Mutations at the interface of a minibinder against malonyl-CoA decarboxylase

The starting design is an 85-residue, four-helix minibinder set against a largely helical surface of malonyl-CoA decarboxylase from Pseudomonadota.

Target sequence: MLWFGKRTASSAVATVPAEVVPVDLPVPLDTEIFQRHFNALLAGMEQDGGADSFLAALEAKRQAVAEARERALEVPPGLDAIEPVLALVFTARRKLYPALTALGDEQLAALMSRLWFDTSSLPDRLQQFIDAMPGAENGTRASVKVAAKLRRAAWDFAAEMLHYGEPERYPLMSRWVWDQGTQSGALREFVRGGDAMREVPFSNDPAVFEGARRWLAGQLAAQGIYRDEALWINLVLGQAYLAYFRSMTEGSLGADFGRGVPPNEQLKRLLGIDAAPGARPDRVKKPQAEKPATQSKAH

Starting binder: VRDYLRRIRRRLDRNAGNAAAVDSLLFLLEFLDDNIDQLFLVMDPDDDDDVDDDEVEEVTEEILEIARVLRRIQRRRRRRRRRRR

Here is the predicted structure of the unmutated complex.
Amino acid sequence: MLWFGKRTASSAVATVPAEVVPVDLPVPLDTEIFQRHFNALLAGMEQDGGADSFLAALEAKRQAVAEARERALEVPPGLDAIEPVLALVFTARRKLYPALTALGDEQLAALMSRLWFDTSSLPDRLQQFIDAMPGAENGTRASVKVAAKLRRAAWDFAAEMLHYGEPERYPLMSRWVWDQGTQSGALREFVRGGDAMREVPFSNDPAVFEGARRWLAGQLAAQGIYRDEALWINLVLGQAYLAYFRSMTEGSLGADFGRGVPPNEQLKRLLGIDAAPGARPDRVKKPQAEKPATQSKAH
Amino acid sequence: VRDYLRRIRRRLDRNAGNAAAVDSLLFLLEFLDDNIDQLFLVMDPDDDDDVDDDEVEEVTEEILEIARVLRRIQRRRRRRRRRRR
């Protein structure tokens, strides 16, 4: 272990505990519901390369974000540096590029450096990021909604850049995990009787996400999972979010929304791992899509 | 998504006088409005990044229009109940 100065200061990444202390959640999360989602997740992954394949794709995403963050310590990150990691954030990749382009490289680099490296509180860094997005153009109801959706996408991008840049330090705080304003997200699936509750009493405070992450880690430990916990948590959250969608569309509307897309592909899209590792990101630029590995011919 | 709006419109036409049905339809429209981008991208059978932003905007405007109608129906029912005390 014992070379104390082995890393140069310019490349050192501090190993720190979680950024925020978890809170006890105001309502309990249900172990039996977790078990149903976890079992469905395992079964689905088994049909599509197994858990190791999904974890490898998430690790590639984590590594891409971590490398972008590390390069940002050396060179202010302009659009060329950020675009590849924006492409990995499903909920942001189609909306956010014009706004980031409009900022220009200098302002974007400052914004990313504040997000990743500033010492201000986590809520302040997230709020500052979304406040850099354009406001409503003319104050009409439609333009206010467009601006709100852009800010929600920006929040998810910022949350993912923090989380995948330093997974032990920051929980996944995306609005698709939980959004108090819309009362929607993956966390709702774990609340017993949540279908009957109009409002679940979870706030958007990062401490809530950390509390949920600790609960999920405990559930995974009970299944014998102690490695890659952050990535496993993201898989479970993604699975739960898609179950929430299916309940609202197929269960409530009786409609076959998304039947043409296999559930495992939906999960890969949501988590931003729907491209092969090292493939160019889609939808941020007009990239050439590579065929999935499953199209390789067996002789 | 357009099929979902079509189903909601048909239910509205059939059930406009049913307060519980109107409330349920409004809840489903709010869900669609809040999640429209994810719904287009995650569950659309199109290639993963081919969703047309103009189509998303058109569907969003249609959601808002239907929601306006439903909210107007709700408000008229509540005003009638208060007057008839």

Binder helices 1 to 3 cover a hydrophobic patch formed by target Phe90, Tyr244, Phe245, Met248, Leu253 and Phe257. Binder Asp33 and helix 4 meet a basic region that includes target Arg141, Lys145 and Lys149. Every structure and binding outcome here comes from prediction, not measurement. Each mutant is built on and compared with the reference, the best design so far.

(1) Asp33→Lys with Asp53→Tyr scores level with the starting design. Lys33 gives up the salt bridges to target Lys145 and Lys149, while Tyr53 gains a hydrogen bond to target Arg94. The binder shifts and forms salt bridges elsewhere, which may offset the loss. Neither mutation is kept.

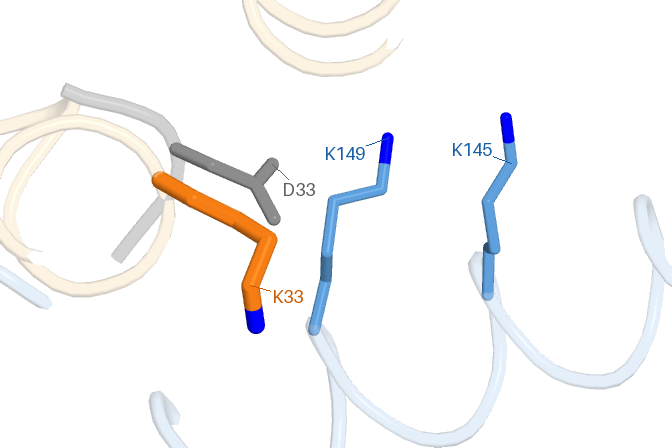
Asp33→Lys with target Lys145 and Lys149; close-ups show the old side chain in gray, the new in orange and target residues in blue. In every panel, a dashed line is a polar contact in that particular model; the text counts only contacts that most of the models share.

(2) Tyr4→Asp, Asp50→Trp and Leu64→Tyr make no appreciable difference and are dropped. In helix 1, position 4 trades target Thr249, Leu253 and Phe257 for Ala255. Trp50 reaches target Lys285 from a loop, possibly compensating, and Tyr64 rests against target Lys145 as the leucine does.

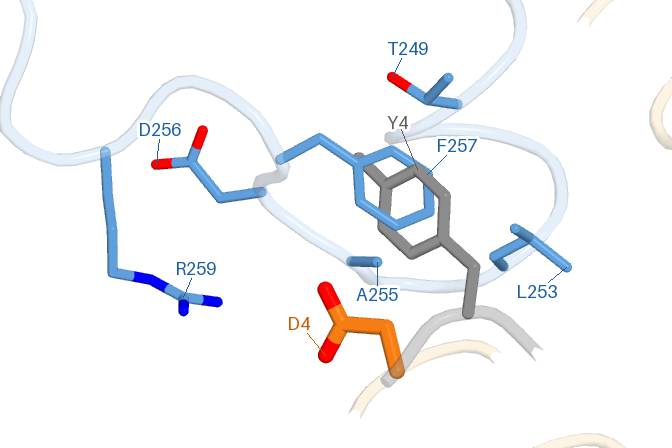
Tyr4→Asp with target Thr249, Leu253, Ala255 and Phe257.

(3) Val42→Met with Met43→Tyr scores above the reference and replaces it. Both lie in helix 3. Where valine touches only target Gln266, the longer methionine also reaches Phe90, Phe245 and Leu270. Tyr43 keeps the contact with target Phe257 and adds hydrogen bonds to Thr249 and Glu250. Either fuller packing or the new polar bonds could underlie the gain.

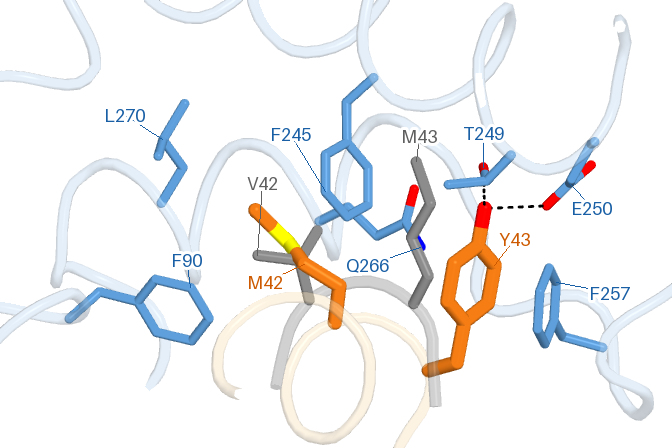
Val42→Met and Met43→Tyr with target Phe90, Phe245, Thr249, Glu250 and Phe257.

(4) The mutant carrying Phe31→Val, Asp34→Glu and Asp48→Tyr falls far below the reference. In helix 2, the smaller Val31 loses target Phe245. Glu34 forms a salt bridge with target Arg152 but approaches the like-charged Asp179, and loop position 48 stays peripheral. Lost packing and charge repulsion may both contribute.

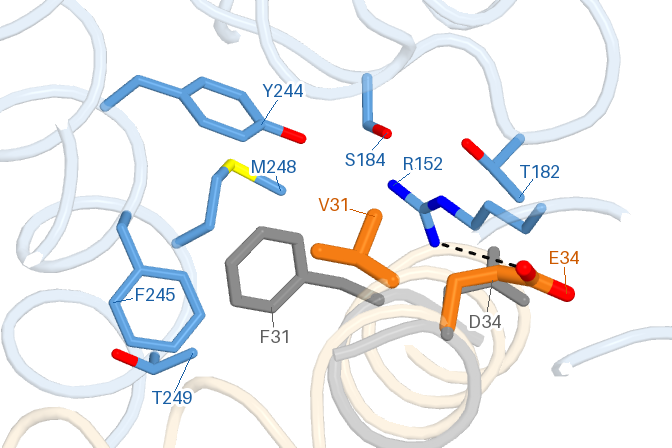
Phe31→Val and Asp34→Glu with target Arg152, Thr182, Tyr244, Phe245 and Met248.

(5) Leu28→Asn, Gln38→Leu and Asp48→Glu together score far below the reference. Asn28, in helix 2, hydrogen-bonds to the backbone of target Ser252 but leaves Met248, and helix 1 sheds contacts too. Leu38 adds target Phe245, while Glu48 makes no lasting contact. A polar amide on the hydrophobic patch is a plausible cause, though it is not tested alone.

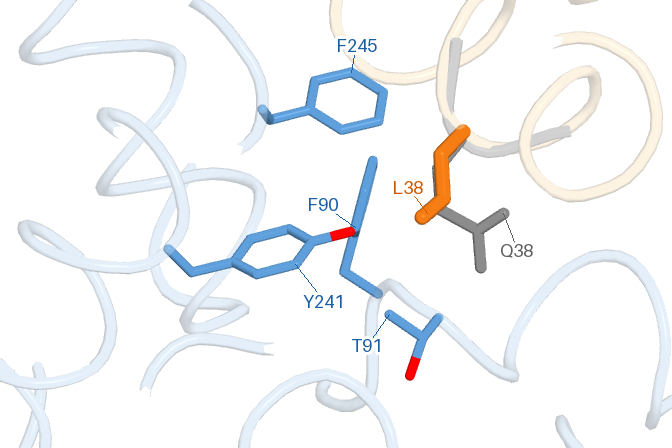
Gln38→Leu with target Phe90, Thr91, Tyr241 and Phe245.

(6) With Arg7→Lys, Phe31→His and Pro45→Ala, the binder lands far below the reference. Originally, Arg7 touches target Ala255, Pro45 touches target Arg259, and Phe31 lies against target Tyr244, Phe245 and Met248. The mutant cannot be placed reliably, so its contacts are unknown. The more polar histidine may suit that greasy site poorly.

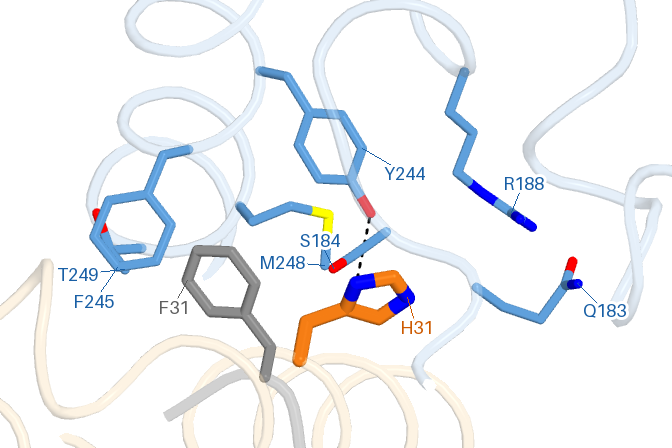
Phe31→His with target Tyr244, Phe245 and Met248.

(7) Phe27→Trp, Gln38→Ile and Asp44→Gly lift the design above the reference, and all are carried forward. In helix 2, the larger Trp27 settles on target Met248, whereas phenylalanine only grazes the surface. In helix 3, Ile38 keeps target Phe90 and exchanges Thr91 for Tyr241 and Phe245. Gly44 loses a backbone hydrogen bond to target Arg269. Better hydrophobic burial may explain the gain, although the whole binder also shifts.

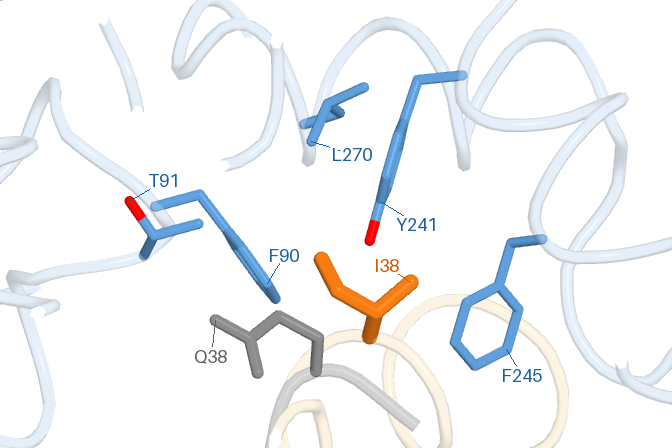
Gln38→Ile with target Phe90, Thr91, Tyr241 and Phe245.

(8) Phe31→Val alone scores below the reference. Valine holds target Met248 but loses Tyr244 and Phe245, and binder Arg11, Leu41 and Asp48 also lose contacts. This side chain is probably too small for the site, which may account for part of the drop in mutant 4.

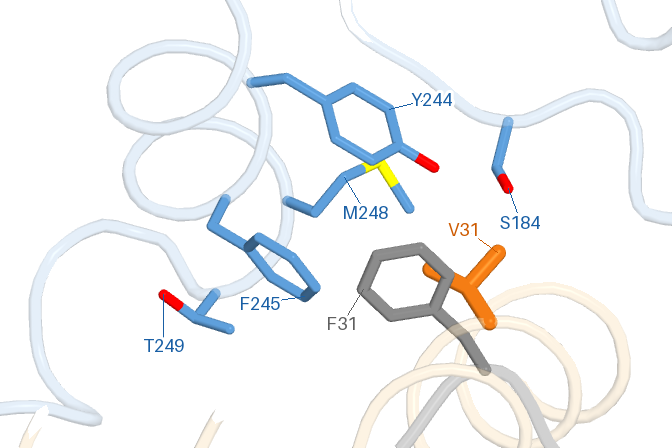
Phe31→Val with target Ser184, Tyr244, Phe245 and Met248.

(9) Combining Arg11→His, Asp37→Pro and Leu64→Asp gives a mutant that scores above the reference and succeeds it. His11 stays against target Leu253 without arginine's hydrogen bonds to the target backbone, and Pro37, early in helix 3, forfeits a salt bridge to target Lys95. In helix 4, where Leu64 has no steady contact, Asp64 pairs with target Arg141 and Lys145. That charge match may outweigh the losses, but its share is not isolated.

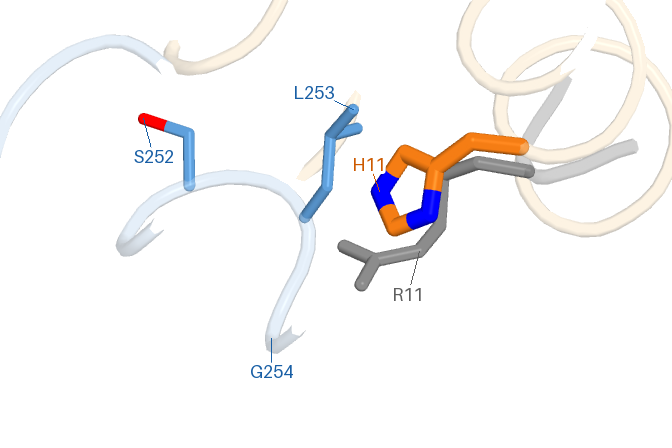
Arg11→His with target Ser252, Leu253 and Gly254.

(10) Arg7→Ile, Met42→Glu and Asp47→Asn put the design below the reference. Met42 by now lies against target Leu242, Phe245 and Arg246; glutamate forms a salt bridge with Arg246 but loses Leu242. Ile7 loses target Leu253, and neutral Asn47 gives up a salt bridge to target Arg283. Burying a charge at position 42 may cost more than its pairing returns, although any of these mutations could contribute.

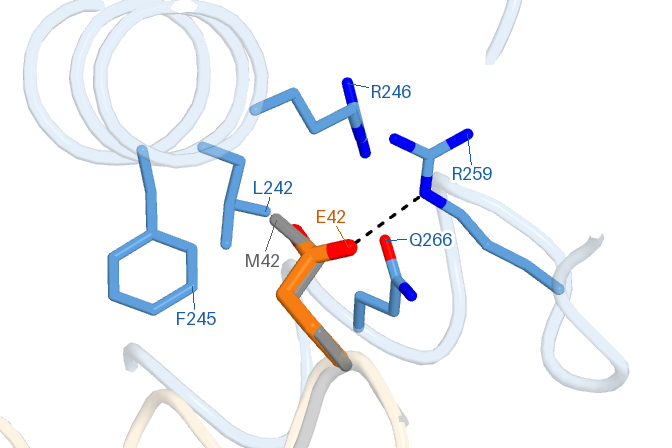
Met42→Glu with target Leu242, Phe245 and Arg246.

(11) Arg2→Lys scores on a par with the reference and is not adopted. Neither side chain at this helix 1 position engages the target steadily, and the charge is conserved.

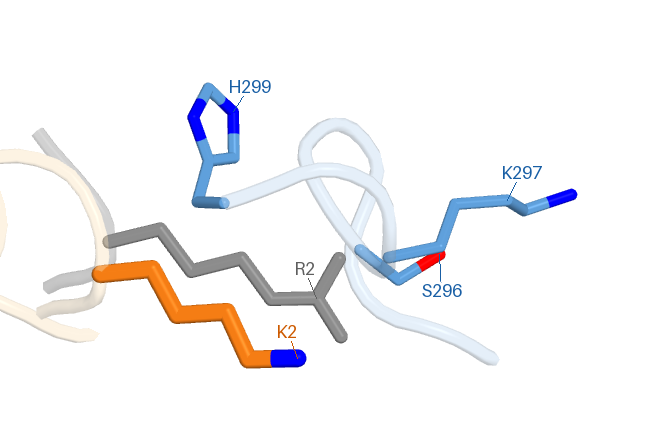
Arg2→Lys with target Ser296, Lys297 and His299.

(12) Arg7→Lys leaves the standing essentially unchanged, so arginine stays. Lysine keeps target Phe257 and loses Leu253, a contact apparently dispensable at this helix 1 position. Although the background differs, this points toward the other mutations as the source of the drop in mutant 6.

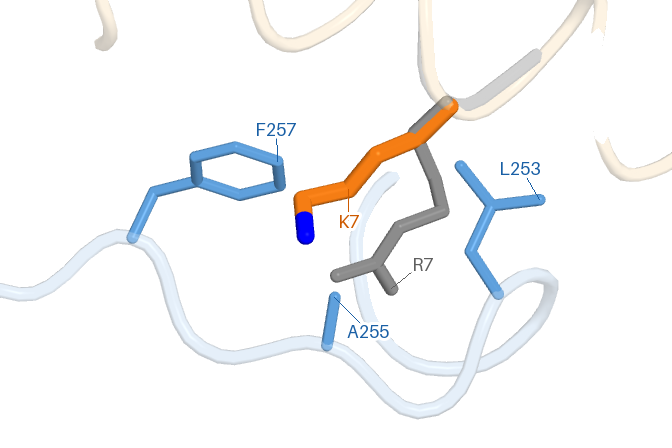
Arg7→Lys with target Leu253, Ala255 and Phe257.

(13) Asn35→Val with Asp47→Gln roughly matches the reference, which is retained. Val35, between helices 2 and 3, keeps target Phe245 but cannot hydrogen-bond to Tyr241. Gln47 turns the salt bridge with target Arg283 into a hydrogen bond. New contacts, including binder Leu32 against target Phe245, may balance these losses.

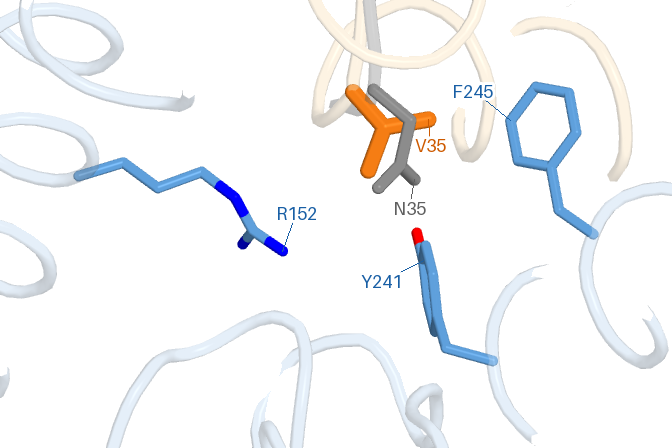
Asn35→Val with target Arg152, Tyr241 and Phe245.

(14) Phe31→Ile scores above the reference and is kept. Isoleucine retains target Ser184 and Met248 while losing Tyr244 and Phe245. Valine loses those aromatic contacts too, so their loss alone cannot explain mutant 8. Here binder Trp27 gains a hydrogen bond to the backbone of target Thr182, and binder Leu28 regains target Met248. Isoleucine may fill more space than valine while letting helix 2 seat better than phenylalanine does.

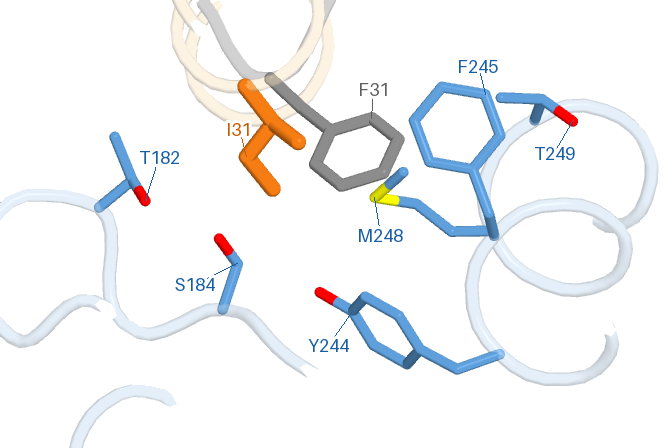
Phe31→Ile with target Thr182, Ser184, Tyr244, Phe245 and Met248.

Mutant 14 is the best design overall, scoring far above the start with a confidently predicted interface. It carries Arg11→His, Phe27→Trp, Phe31→Ile, Asp37→Pro, Gln38→Ile, Val42→Met, Met43→Tyr, Asp44→Gly and Leu64→Asp.

Final binder: VRDYLRRIRRHLDRNAGNAAAVDSLLWLLEILDDNIPILFLMYGPDDDDDVDDDEVEEVTEEIDEIARVLRRIQRRRRRRRRRRR

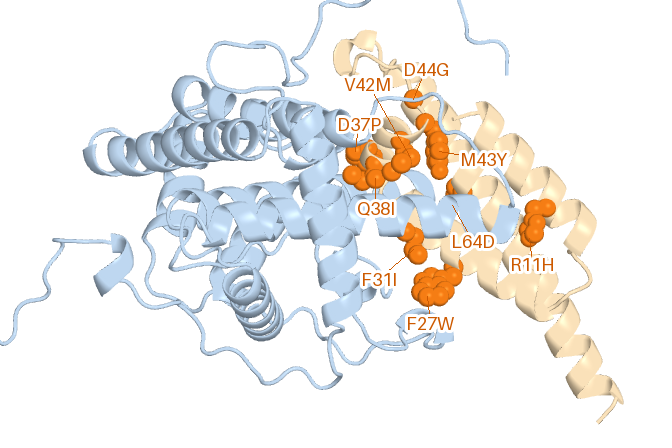
The final complex, with the target in pale blue, the binder in pale orange and side chains that differ from the start as orange spheres.

The predictions favor a hydrophobic center, with binder Leu28 and Ile31 on target Met248, and binder Ile38 and Met42 around target Phe245. Position 31 has the most direct evidence: isoleucine scores above phenylalanine, and valine below it. Flanking this center, the favored design has aromatic residues that also hydrogen-bond, Trp27 to target Thr182 and Tyr43 to target Thr249 and Glu250. Acidic side chains suit the basic rim, with binder Asp64 facing target Arg141 and Lys145, and the binder's Asp47 to Asp49 loop facing target Arg93, Arg280 and Arg283.

The predictions disfavor valine at binder position 31 and, less certainly because other mutations accompany them, the polar or charged residues Asn28, His31 and Glu42, even where these add a hydrogen bond or salt bridge.